Changes to a nanobody modelled against a LytTR family protein

A phenylalanine in a loop, with an arginine beside it, marked this site on the LytTR family DNA-binding domain-containing protein from Massilia. Much of the remaining site lay on strands.

Target sequence: RQLGAAQGATAAAPAPAPAPLQWIRAAQGQDTRLIAIDEVIYFQSNDKYTSIFLPDGESLIRTPLSKLKEQLDPQQFWQIHRGVIVAARHVAGTRTDFRGRLHVRLKGREEQLVVSRNYVDLFRQM

Starting nanobody: QVQLVESGGGLVQVGGSLRLSCVVSGSYFDEAYIGWYRQAPGKRREMVADIDDSGSTKYAGSVKGRFTISRDNAKKTSYLQMNNVKPEDTGVYYCRLMYNVVYWGQGTQVTVSS

All structures and outcomes came from computational prediction, and none was measured in an experiment. Numbering runs sequentially along each chain rather than by an antibody scheme.

Initially, the binder's CDR2 loop lay against target Phe98 and Arg99, while CDR3 ran along target Gln112 to Val114. Each mutant was made from the baseline, the best design up to that point.

Lys58Tyr replaced a CDR2 lysine that rested on target Phe98 and Arg99, close to the arginine's positive charge. Computed binding went up, and the mutant became the baseline. Tyrosine kept both contacts, probably offering a broader surface while removing the repulsion.

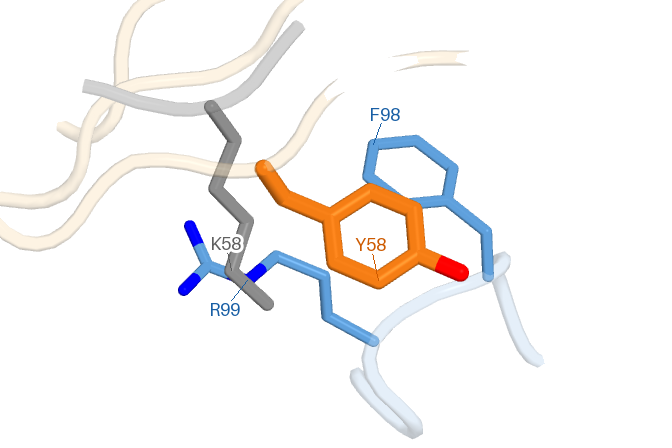
Lys58Tyr beside target Phe98 and Arg99, with the old side chain gray, the new one orange and target residues blue. The close-ups each come from a single predicted structure, whose polar contacts are dashed; the text follows the consensus of the predictions, so the two can differ.

Tyr58Gln exchanged that ring, lying on target Phe98 and Arg99, for an amide. It came out behind in the prediction. Glutamine was also uncharged and reached both residues, suggesting that the aromatic ring itself contributed.

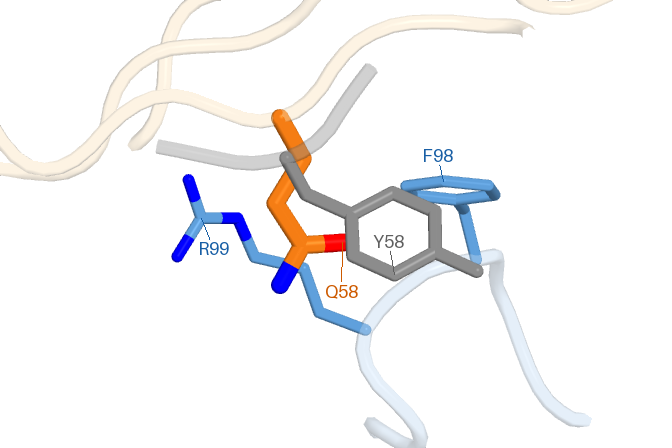
Tyr58Gln beside target Phe98 and Arg99.

Tyr28Lys+Tyr33Ile+Tyr103Met removed tyrosines from CDR1 and CDR3 that contacted, respectively, the target's Ser45 backbone, Arg101 and Gln44. Computed binding went down sharply. No reliable arrangement of the complex emerged, and the loss could not be assigned to one change.

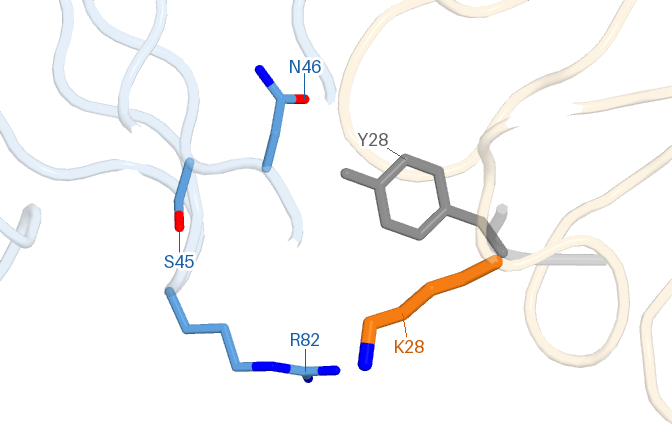
Tyr28Lys with target Ser45, Asn46 and Arg82.

Asp52Gln lengthened and neutralized a CDR2 residue that only grazed target Arg99. The mutant came out far behind in the prediction, with no dependable placement. So faint a contact did not explain the loss, although the longer side chain may have fitted poorly.

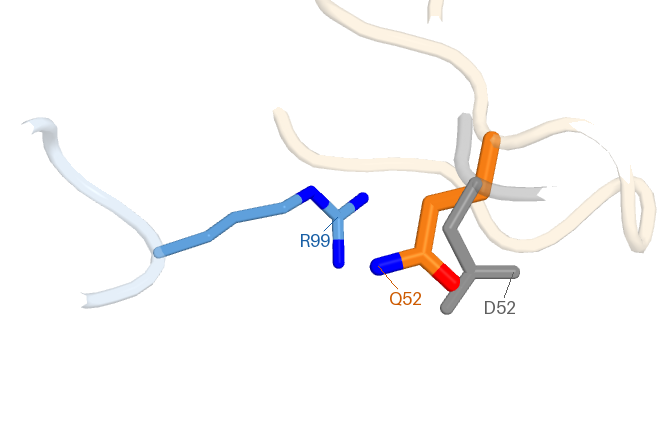
Asp52Gln near target Arg99.

Asp50Leu altered a CDR2 aspartate that sat against target Phe98 and formed salt bridges with Arg99 and Arg101. Computed binding fell steeply, and the binder's position became uncertain. Leucine is similar in shape but nonpolar, so the arginines probably needed an acidic partner here.

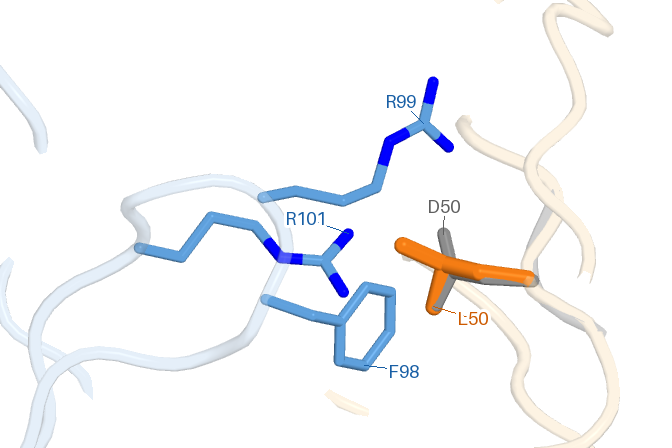
Asp50Leu, overlaid on the baseline pose, with target Phe98, Arg99 and Arg101.

Val101Phe+Val102Tyr+Tyr103His changed the end of CDR3. Binder Val101 had touched target Gln44 and Leu113, Val102 had paired backbones with target Gln112, and Tyr103 had hydrogen-bonded to target Gln44. The mutant came out far behind in the prediction. The binder shifted, its new phenylalanine met target Glu111, and the other two positions lost steady contact. Rings in place of the valines may have disrupted the strand pairing.

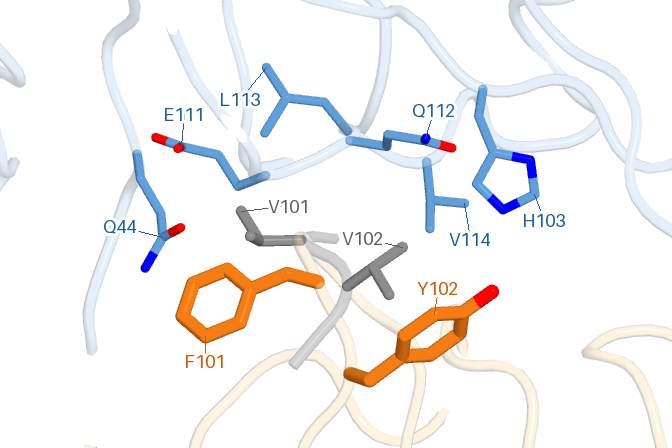
Val101Phe+Val102Tyr with target Gln44, His103, Glu111, Gln112, Leu113 and Val114.

Ser56Asp+Asn100His+Val102Ser replaced a CDR2 serine hydrogen-bonded to target Arg99, a CDR3 asparagine bonded to target Gln44 and Val114, and the valine paired with target Gln112. Computed binding went down. Aspartate gained a salt bridge to target Arg99, but histidine lost the Gln44 hydrogen bond and the new serine made no lasting contact. The CDR3 losses plausibly outweighed the added charge pair.

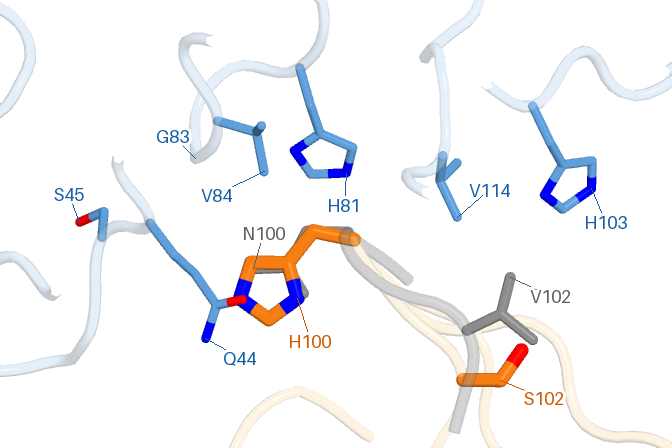
Asn100His+Val102Ser with target residues including Gln44, His81, Val84 and Val114.

Thr57Gln changed a CDR2 residue at the fringe of target Arg99. Computed binding stayed about level, and threonine was retained. Glutamine made equally little contact, consistent with a peripheral position.

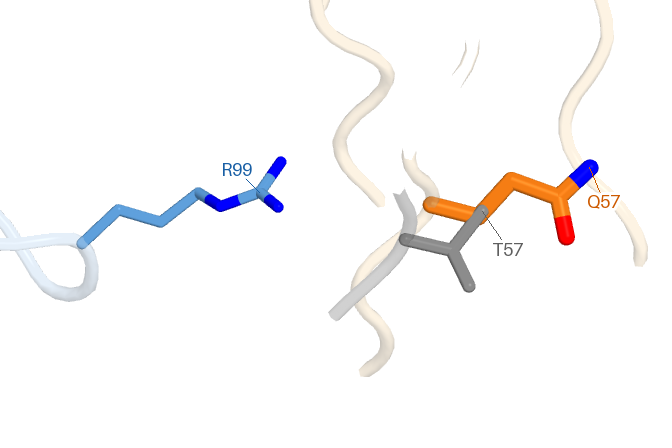
Thr57Gln near target Arg99.

Arg96Gln neutralized a CDR3 arginine that formed a salt bridge with target Asp97 but also lay near target Arg101. The prediction was essentially unchanged, and the baseline stood. Glutamine had no steady partner, so losing an attraction and a repulsion together may have balanced out.

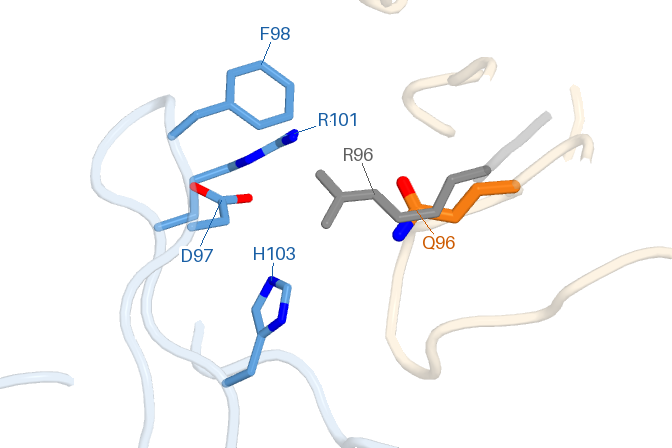
Arg96Gln with target Asp97, Phe98, Arg101 and His103.

Asp50Tyr+Tyr58His+Tyr99Thr altered two CDR2 residues on target Phe98 and Arg99, along with a CDR3 tyrosine contacting target His81 and Arg82. Computed binding dropped greatly, leaving no trustworthy model of the interface. Loss of the acid at position 50 was a plausible contributor, given the leucine result, but was not isolated here.

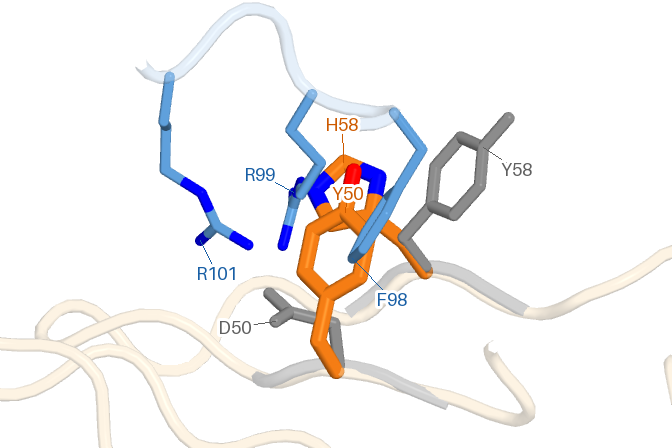
Asp50Tyr+Tyr58His, overlaid on the baseline pose, with target Phe98, Arg99 and Arg101.

Met98Asp put an acid where a CDR3 methionine had leaned on target Arg101, His103 and Val114. The mutant came out far ahead in the prediction and became the baseline. Aspartate formed a salt bridge with target Arg101 and a hydrogen bond with His103. These polar interactions apparently suited the patch better than nonpolar packing, despite the nearby negative charge of target Asp97.

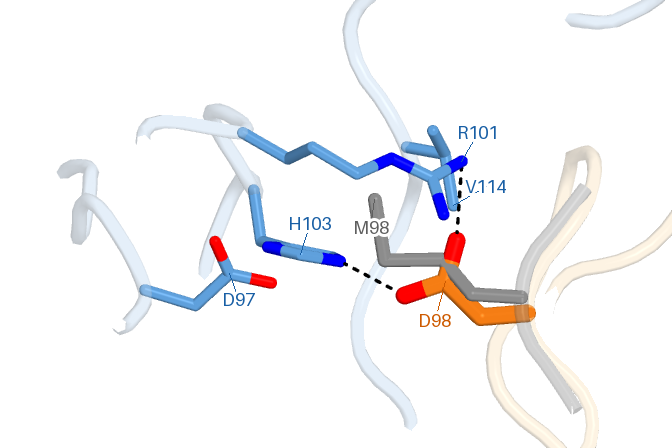
Met98Asp with target Asp97, Arg101, His103 and Val114.

Ile34Met exchanged a CDR1 residue that had no persistent contact with the target. Computed binding held steady, and the change was not adopted. Methionine likewise stayed clear of the interface, which probably explained the tolerance.

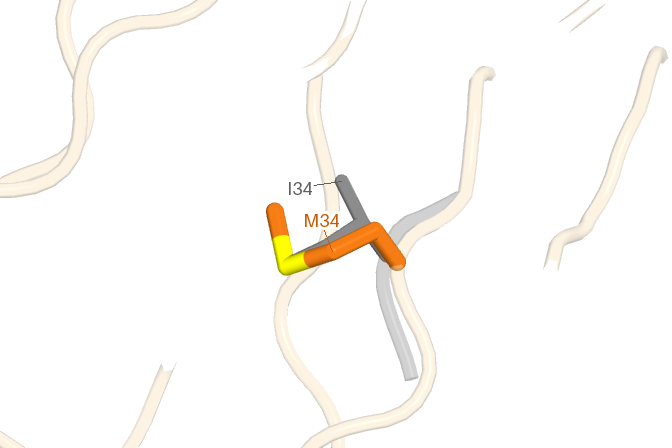
Ile34Met, with no target residue close enough to draw.

Tyr33Asn shortened a CDR1 side chain lying against target Arg99 and Arg101. It came out about even in the prediction, leaving the baseline in place. Asparagine kept only the Arg101 contact, but binder Asp50 regained a salt bridge to that arginine, perhaps compensating.

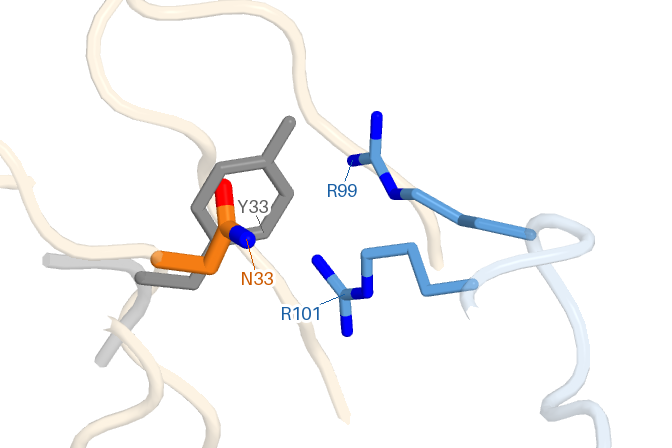
Tyr33Asn beside target Arg99 and Arg101.

Asp50Asn+Ser56Gly+Tyr103Phe removed the acid paired with target Arg99, trimmed a serine whose backbone bonded to the same arginine, and deleted the hydroxyl of a tyrosine bonded to target Gln44. Computed binding went down by a wide margin, and the binder could not be placed reliably. This again fitted a need for negative charge at position 50, though the other changes could have contributed.

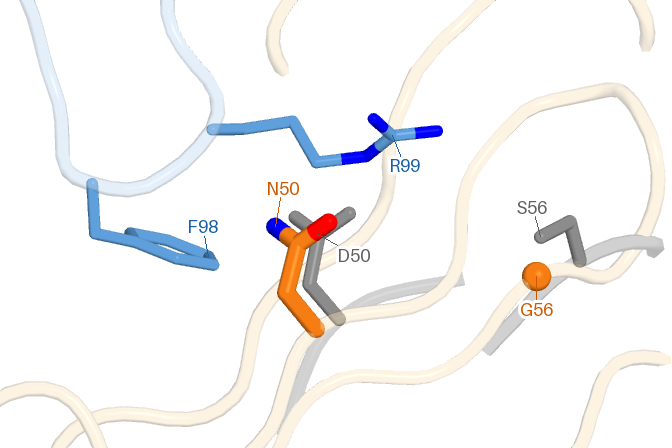
Asp50Asn+Ser56Gly beside target Phe98 and Arg99.

Asn100Trp enlarged the CDR3 asparagine that nestled against target His81 and Val84 and hydrogen-bonded to Gln44. It came out far behind in the prediction. Tryptophan kept the backbone bond to target Val114 and spread over Ser45 and His81 through Val84, but lost the Gln44 bond. Together with the histidine-containing mutant, this suggested that a compact, well-placed amide mattered more than added surface.

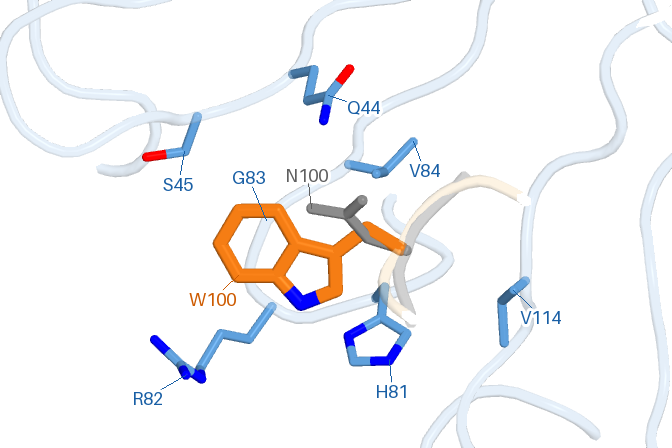
Asn100Trp with target Gln44, Ser45, His81 through Val84, and Val114.

Tyr99Leu replaced the CDR3 tyrosine that lay on target His81 and hydrogen-bonded to it and to Arg82. Computed binding went down. Leucine merely brushed target His81 and Val114, probably because it lacked the flat ring and polar tip suited to this surface.

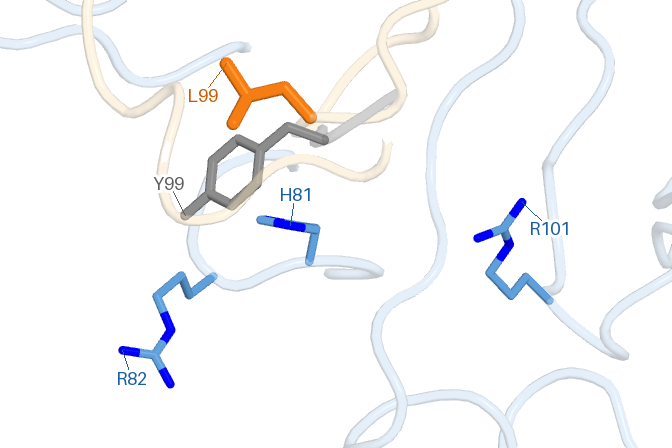
Tyr99Leu with target His81, Arg82 and Arg101.

Tyr28Phe+Ile34Met+Asp52Ser changed a CDR1 tyrosine bonded to the target's Ser45 backbone, the noncontacting isoleucine, and a CDR2 aspartate that by then formed a salt bridge with target Arg99. Computed binding went up, and all three changes were kept. Phenylalanine only skimmed target Gln44, Ser45 and Asn46, and serine scarcely reached Arg99, while binder Asp50 recovered its bridge to target Arg101. These contacts did not clearly explain the gain. Ile34Met alone had been neutral, and no single change could be credited.

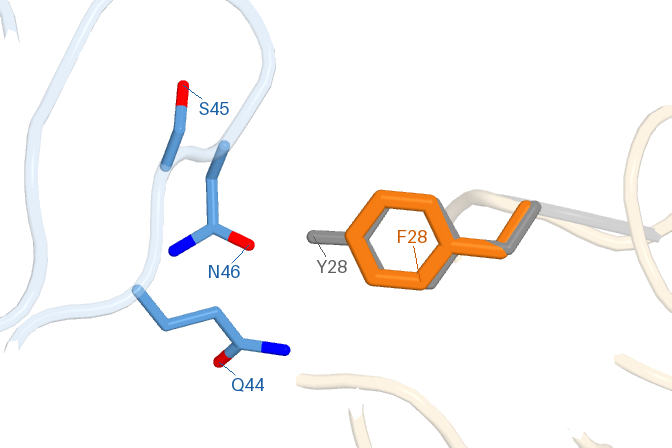
Tyr28Phe beside target Gln44, Ser45 and Asn46.

The best design overall was therefore Tyr28Phe+Ile34Met+Asp52Ser+Lys58Tyr+Met98Asp, which came out far ahead of the starting nanobody in the prediction and had a confidently modelled interface.

Final sequence: QVQLVESGGGLVQVGGSLRLSCVVSGSFFDEAYMGWYRQAPGKRREMVADISDSGSTYYAGSVKGRFTISRDNAKKTSYLQMNNVKPEDTGVYYCRLDYNVVYWGQGTQVTVSS

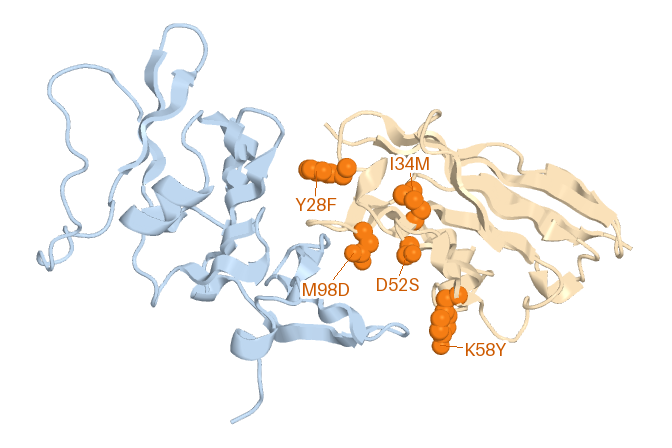
The final complex, with the target pale blue, the binder pale orange and side chains that differ from the start as orange spheres.

Against this target, the predictions favored acids at binder positions 50 and 98 and an aromatic ring at position 58. In the final model, Asp50 paired with target Arg99 and Arg101, while Tyr58 covered target Phe98 and Arg99. Binder Asp98 kept its hydrogen bond to target His103, though no longer its salt bridge. Along CDR3, the predictions favored Tyr99 against target His81, the compact Asn100 bonded to target Gln44 and Val114, and, on the evidence of combined changes only, valines that preserved the backbone pairing with target Gln112.

Binder positions 33, 34, 57 and 96 tolerated the single changes tried, and position 52 accepted a small serine in combination but not glutamine alone. The predictions disfavored removing the charge at position 50, giving up the rings at 58 or 99, and crowding positions 100 to 102 with bulky side chains, even where that created new contacts.